Client: The target is a DUF5615 family PIN-like protein from Cyanophyceae.

Target sequence: MVWQEVCAEKRFFITLDLDFSDVRRFPPGTHPGILLLRSRNRSRQAVLEILTRVVNEQSLTALKGCLVVADEIQTRIRRPLQNP

Starting minibinder: QNFNFSFVLEKYKSVEAAEAKAESLQERVEEADGDKDAKLDILFNIRITLAAIKYDYPGSSKGKKVLKKYIKYIRKVEAQL

A model of the two together, with the target as the first chain:
Amino acid sequence: MVWQEVCAEKRFFITLDLDFSDVRRFPPGTHPGILLLRSRNRSRQAVLEILTRVVNEQSLTALKGCLVVADEIQTRIRRPLQNP
Amino acid sequence: QNFNFSFVLEKYKSVEAAEAKAESLQERVEEADGDKDAKLDILFNIRITLAAIKYDYPGSSKGKKVLKKYIKYIRKVEAQL
């Protein structure tokens, strides 16, 4: 799926591709939201456990536009800049 | 086995439509008896379906029941593998 199609869908984009962590290329607030799954164990099951945890713990609808980076232990959120 | 993917959660027209998908996947798990890797792949797709319900229908009582049902099912199958 190409990035233009992701933005047209206006839904959270879920990926293992670390290129999407580059906030200069993908600034929070300019996309529907990115969930980047960082797993040391790249097995299908290990990645799914992270995804399941994030969906259960977070409202991705409430994190629209954010870069959300999740690994086996924690979830970090990069939010769109709020104007002071 | 390593894998890499990128996707957008599928949007179902209703909780009932997503439940029908989960039921279809459950049948495929049972048809894959004796094939652990096939079962794990199908269980993966059930978890993705449940994530889609949670994403689009987070306040639905029907949705919550479907999630509970299939989380229990997945755990049961995984315990037997």

Consultant: All structures and effects on binding here are computed predictions, with nothing measured in an experiment.

Client: What does K11D+L40Q do? The binder's loop residue Lys11 rests against target Arg11, and its Leu40, in helix 2, grazes target Gln45.

Consultant: The variant ranks lower than the start, which remains the incumbent. It has no reliably predicted position on the target. The short aspartate may lose the packing that lysine offers, despite its complementary charge, but the two mutations cannot be judged separately here.

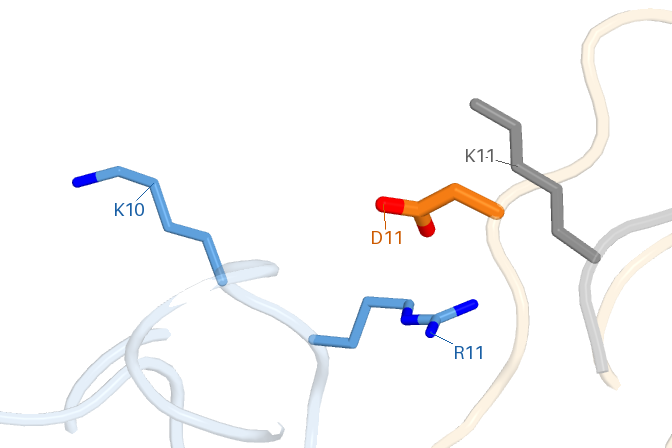
K11D near target Lys10 and Arg11, with the old side chain gray, the new one orange and target residues blue. Dashes in these pictures mark polar contacts in a single prediction; a bond that most other predictions lack is treated as absent in the text.

Client: And Y55F? Tyr55, in binder helix 2, packs against target Arg11, Phe12 and Leu60 and hydrogen-bonds to the Phe12 backbone.

Consultant: Predicted binding is reduced, and the binder's placement becomes uncertain. Phenylalanine keeps the ring and lacks only the hydroxyl, which suggests that the hydrogen bond helps anchor this helix.

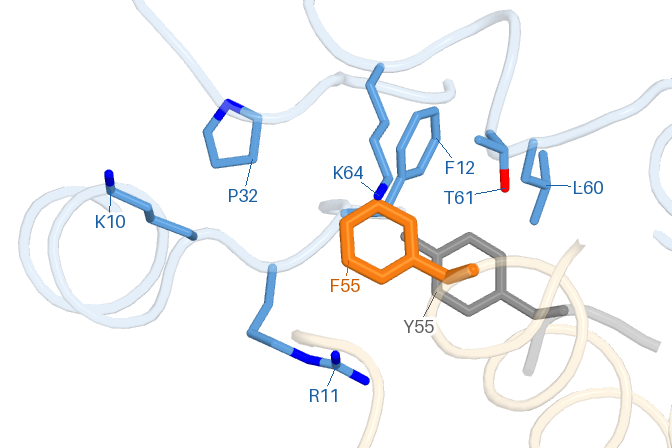
Y55F among target residues including Arg11, Phe12 and Leu60.

Client: What about L40E, at the binder leucine that skims target Gln45?

Consultant: It ranks about level, so the incumbent stays. Glu40 forms a salt bridge with target Arg44. That arginine already pairs with binder Asp41 in the starting design, so another acid may add little.

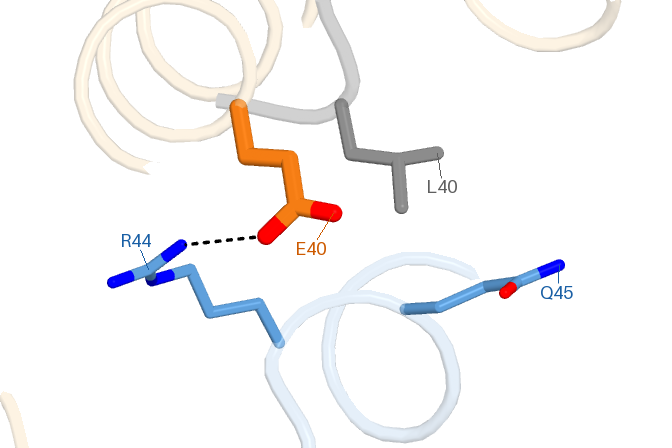
L40E beside target Arg44 and Gln45.

Client: How does Y55K fare, replacing the binder tyrosine that lies against target Arg11, Phe12 and Leu60?

Consultant: The calculation disfavors it and gives no dependable arrangement of the complex. Lysine supplies neither the ring nor its hydroxyl, and its positive charge probably sits poorly beside target Arg11.

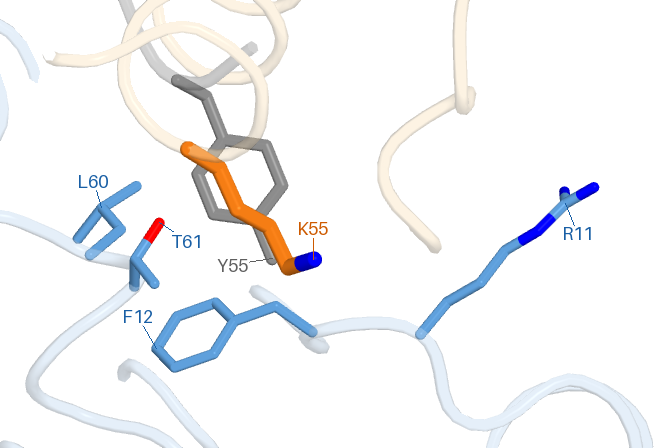
Y55K with target Arg11, Phe12, Leu60 and Thr61.

Client: Phe7, in the binder's strand, packs against target Ile14 and shares a backbone hydrogen bond with it. What happens with F7M?

Consultant: Predicted binding is essentially unchanged, and the mutation is not kept. Met7 preserves both interactions, with some contacts shifting elsewhere. The aromatic ring appears dispensable here.

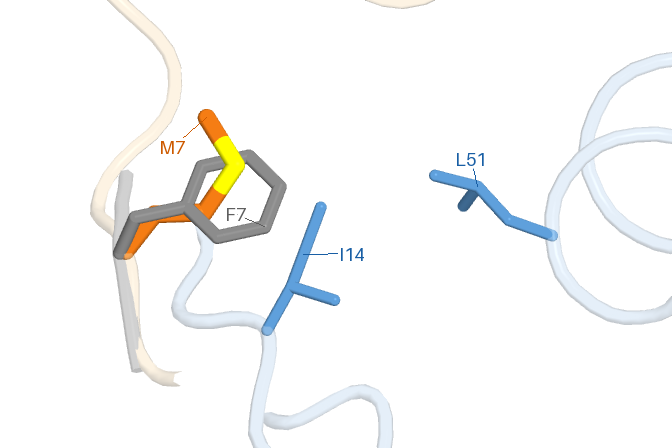
F7M next to target Ile14 and Leu51.

Client: And L40K, putting a positive charge where the binder's leucine brushes target Gln45?

Consultant: The predicted effect is neutral, so the leucine stays. Lys40 makes no lasting contact with the target. With either charge tolerated, this position probably lies at the exposed rim of the interface.

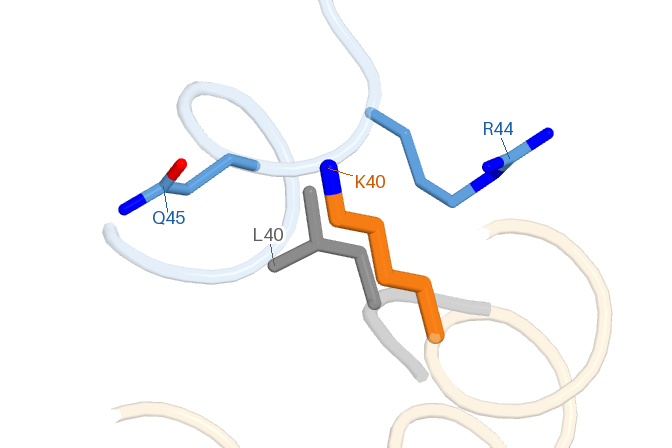
L40K near target Arg44 and Gln45.

Client: What of N4W? Binder Asn4, in a loop, only just reaches target Leu16 and Asp17.

Consultant: It ranks alongside the incumbent and is not adopted. Trp4 packs against both residues, and binder Leu9 gains a backbone hydrogen bond with target Phe12. Added contacts evidently need not improve the prediction.

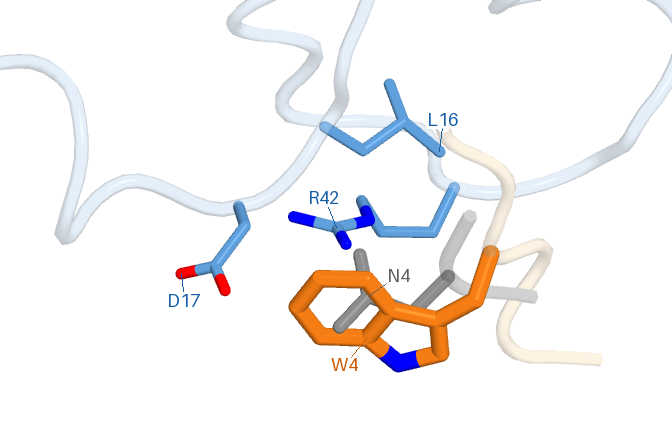
N4W with target Leu16, Asp17 and Arg42.

Client: How about F7R, at the strand phenylalanine that meets target Ile14 through both backbone and side chain?

Consultant: Predicted binding is improved, and this variant becomes the incumbent. Arg7 keeps the backbone bond but gives up the packing. Binder Val8 trades target Phe13 for Glu5 and Glu9, and binder Leu9 gains a backbone bond with target Phe12. The strand may settle better along the target, though N4W adds that same bond without benefit, so the contacts explain this only partly.

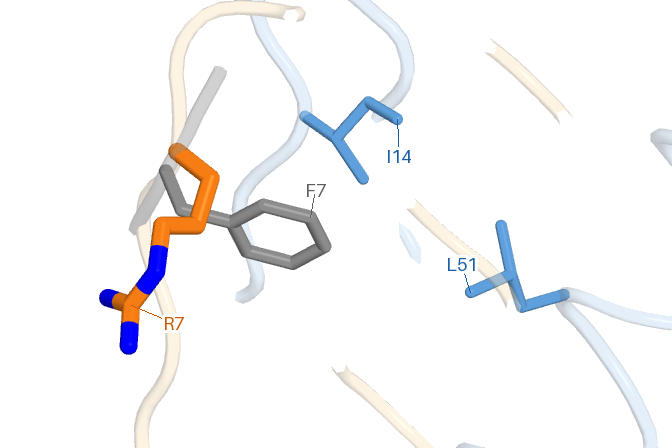
F7R beside target Ile14 and Leu51.

Client: With Arg7 in place, what does S6Q+A52S do? The binder's strand residue Ser6 touches target Phe13 and hydrogen-bonds to Thr15, while its Ala52, in helix 2, has no stable target contact.

Consultant: The predicted effect is negative. Gln6 packs against Phe13 and Thr15 without the hydrogen bond, and Ser52 stays unengaged. Among other losses, binder Phe5 no longer bonds through its backbone to target Thr15. The longer glutamine may disturb the strand pairing, although A52S could contribute.

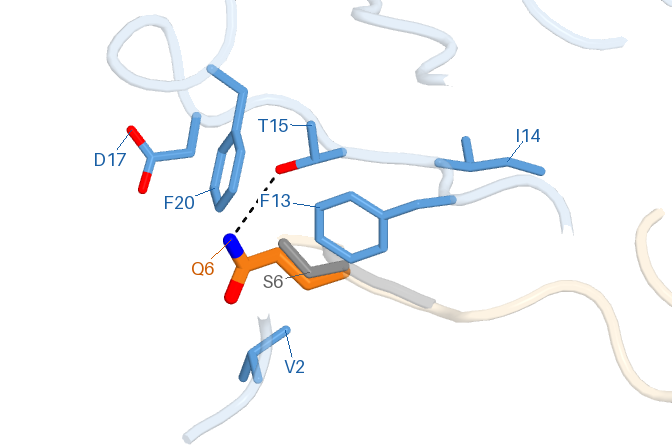
S6Q amid target residues including Phe13, Ile14 and Thr15.

Client: What about Q1M+L9F, both in binder loops? Gln1 grazes target Arg42 and Arg44. Leu9 makes backbone hydrogen bonds to target Arg11 and Phe12 and nestles against Phe12 and Ile14.

Consultant: This pair ranks lower, with no trustworthy binding geometry. A rigid ring at position 9 may crowd the neighboring backbone bonds, but that mutation is not isolated.

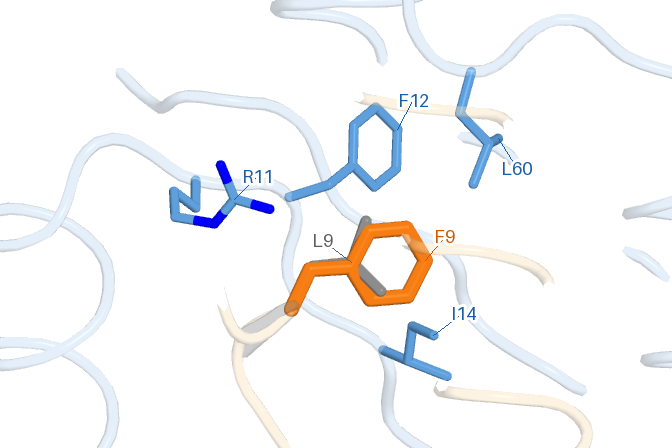
L9F with target Arg11, Phe12, Ile14 and Leu60.

Client: And L40I+Y55A? Binder Leu40 now leans on target Arg44. Binder Tyr55 contacts target Arg11, Phe12, Leu60, Thr61 and Lys64, with its backbone bonded to Thr61.

Consultant: The variant is disfavored by the calculation. Ile40 still meets Arg44, whereas Ala55 retains only the backbone bond, and binder Leu9 loses its packing against target Ile14. Given the other substitutions at these positions, removal of the tyrosine is the likelier cause.

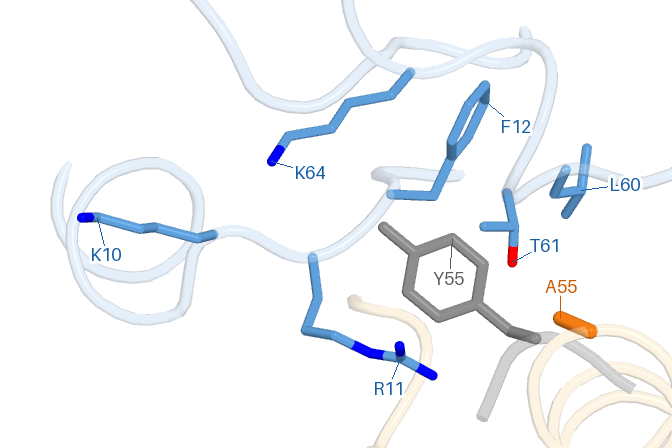
Y55A among target residues including Arg11, Phe12, Leu60, Thr61 and Lys64.

Client: What comes of L9V+L40P? These replace the binder leucine against target Phe12 and Ile14, and the one against target Arg44.

Consultant: Predicted binding is reduced, and no clear docking emerges. Valine may be too short to fill the space Leu9 occupies, while proline could distort helix 2. Either or both could be responsible.

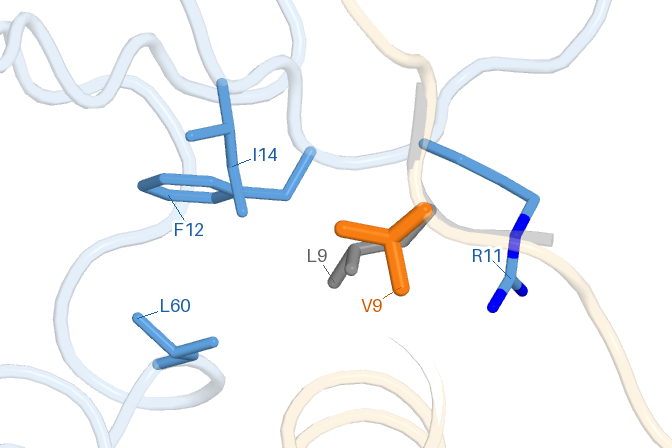
L9V near target Arg11, Phe12, Ile14 and Leu60.

Client: How does N4D compare, where the binder's asparagine lightly touches target Leu16?

Consultant: Its rank hardly moves, so the incumbent stands. Asp4 makes the same glancing contact. Target Leu48 gains contacts with binder Leu40 and Arg47 and loses one with binder Glu78, to no apparent net effect.

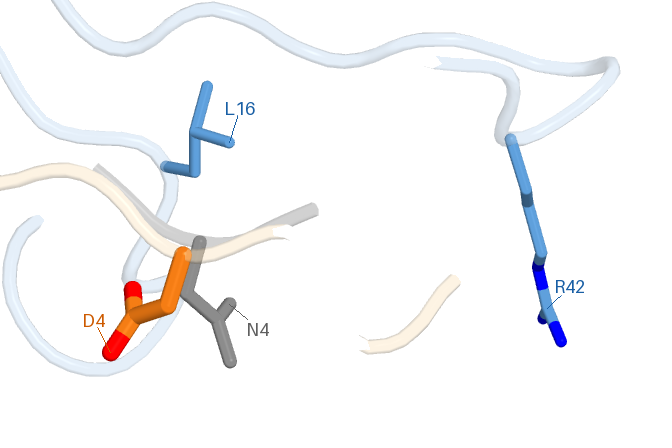
N4D beside target Leu16 and Arg42.

Client: What about I71N? Ile71, in binder helix 3, has only a marginal contact with target Asn56.

Consultant: It ranks far higher and is carried forward with F7R. Asn71 has no persistent target contact. The backbone of binder Gln1 gains a hydrogen bond to target Arg44, while binder Val8 loses contact with target Glu9 and Arg11. These changes do not explain so large a gain; an effect on how the binder's helices sit together is one possibility.

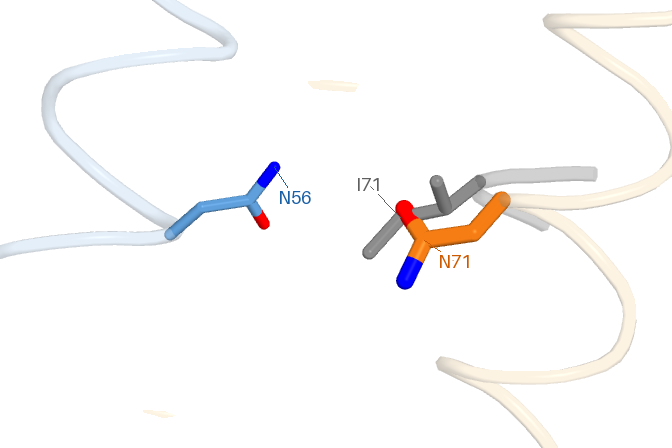
I71N near target Asn56.

Client: And N4S+V8S? In this incumbent, binder Asn4 hydrogen-bonds to target Arg42, and the binder's strand residue Val8 lies against target Val6 and Phe13.

Consultant: The calculation favors the pair, and both mutations are kept. Ser4 merely brushes target Leu16, Ser8 hydrogen-bonds to target Glu9, and binder Ala51 gains packing against target Val55. A small hydroxyl side chain plausibly suits the nearby glutamate, but neither serine can take the credit alone.

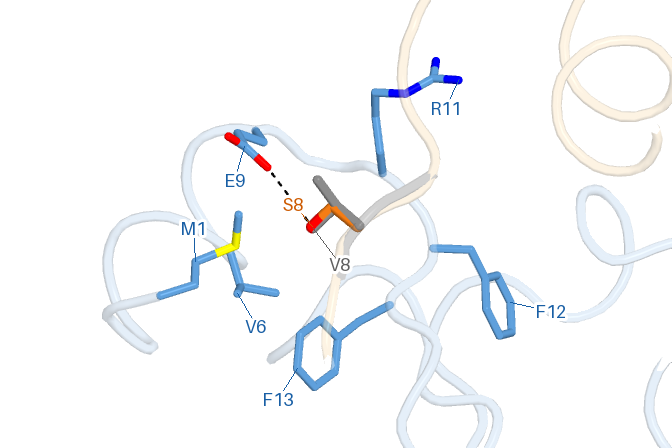
V8S with target residues including Val6, Glu9 and Phe13.

Client: What does S6P do to the strand, where binder Ser6 contacts target Phe13 and hydrogen-bonds to Thr15?

Consultant: The predicted effect is strongly negative. Pro6 touches both residues but loses the hydrogen bond. Backbone bonds also disappear from binder Phe5 to target Thr15 and Leu16, and from binder Gln1 to target Arg44. Like glutamine, proline removes the hydroxyl, and its ring also constrains the backbone, probably prying this stretch out of its pairing.

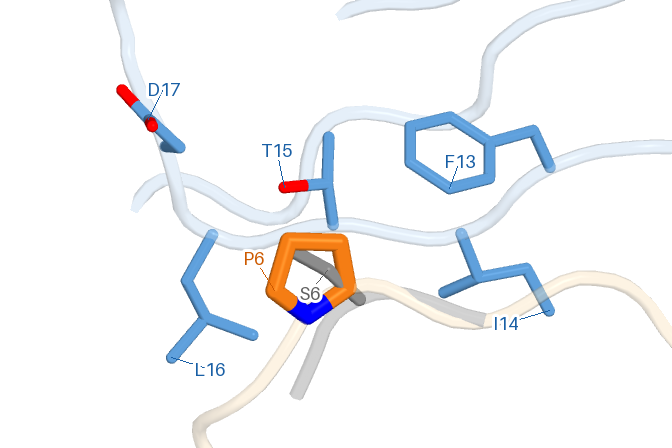
S6P along target Phe13 through Asp17.

Client: How about Q1A+K54R? The binder's Gln1 bonds through its backbone to target Arg44. Its Lys54, in helix 2, packs against target Val55 and hydrogen-bonds to that residue's backbone.

Consultant: Predicted binding is about the same, and neither mutation is retained. Ala1 only grazes Arg44, Arg54 skims target Val55 and Asn56, and binder Ala51 loses its contact with Val55. The lost hydrogen bonds seem to contribute little, perhaps because water competes for them.

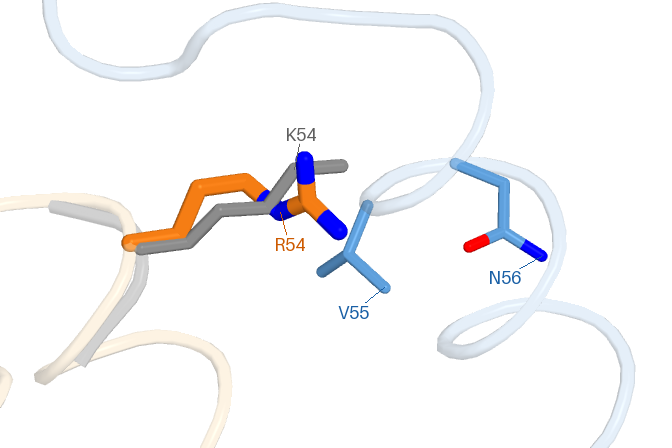
K54R beside target Val55 and Asn56.

Client: And D41E? Asp41, in binder helix 2, sits against target Arg44 in a salt bridge.

Consultant: The calculation has no real preference, so aspartate stays. Glu41 preserves both the packing and the salt bridge. The flexible arginine can probably accommodate either length of acid.

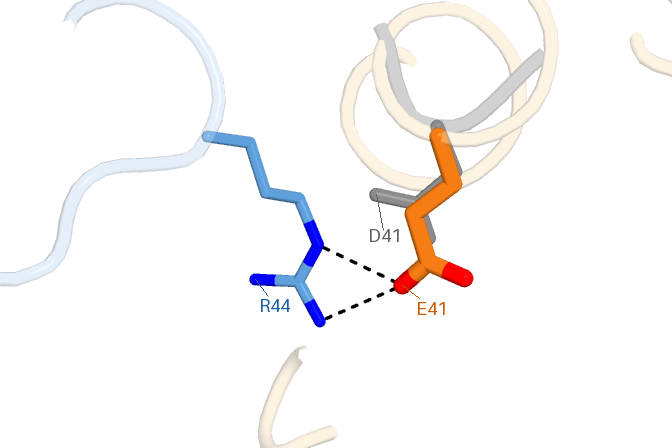
D41E with target Arg44.

Client: What happens with K54P, at the binder lysine that packs against and hydrogen-bonds to target Val55?

Consultant: It ranks roughly equal, leaving the incumbent in place. Pro54 has just a faint contact with target Thr61, and binder Ala51 again parts from Val55. This supports a minor role for the lysine. Proline may be tolerated because it falls near the end of the helix.

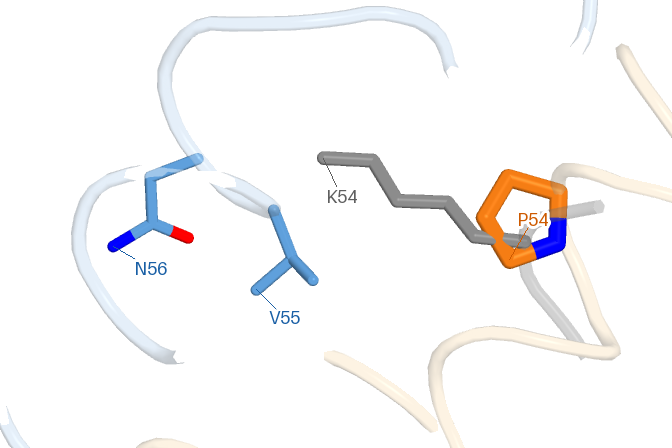
K54P near target Val55 and Asn56.

Client: Which design is best overall?

Consultant: The one carrying N4S+F7R+V8S+I71N, which ranks far higher than the start and has a confidently predicted interface.

Final sequence: QNFSFSRSLEKYKSVEAAEAKAESLQERVEEADGDKDAKLDILFNIRITLAAIKYDYPGSSKGKKVLKKYNKYIRKVEAQL

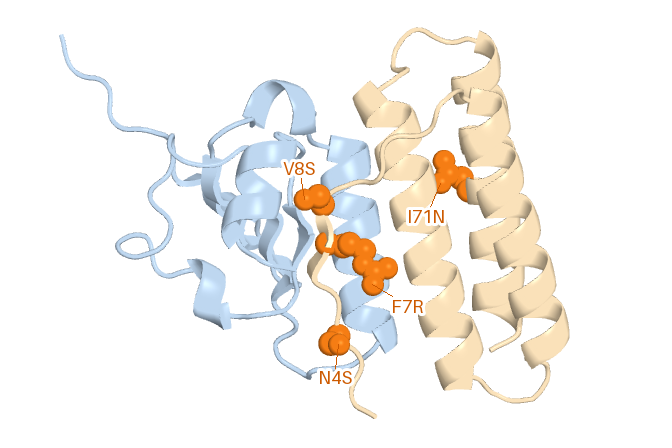
The whole final complex, with the target pale blue, the binder pale orange and side chains that differ from the start as orange spheres.

Client: So what does this target want from a binder?

Consultant: The predictions favor an extended segment, binder residues 5 to 9, whose backbone pairs with target Phe12, Ile14 and Leu16. They prefer serine at binder position 6, bonding to target Thr15, and arginine over phenylalanine at 7. Serine at 8, facing target Glu9, and leucine at 9, against target Ile14, are also favored, though only on evidence from paired mutations.

On binder helix 2, the clearest preference is tyrosine at 55, with its ring against target Arg11, Phe12 and Leu60 and its hydroxyl bonded to the Phe12 backbone. Binder Asp37 and Asp41 pair with target Arg44, with glutamate serving equally at 41, and binder Asp56 pairs with target Arg11. The binder's Phe3, Phe44 and Ile48 cover a hydrophobic surface that includes target Leu16, Val47 and Leu51, although no variant tests them. Away from the main contacts, asparagine is strongly favored over isoleucine at binder position 71, for unclear reasons.

Binder positions 4, 40 and 54 tolerate varied side chains. The predictions argue against replacing the binder's Tyr55, probably against resizing its Leu9 or enlarging its Ser6, and most strongly against proline at position 6 of the pairing strand.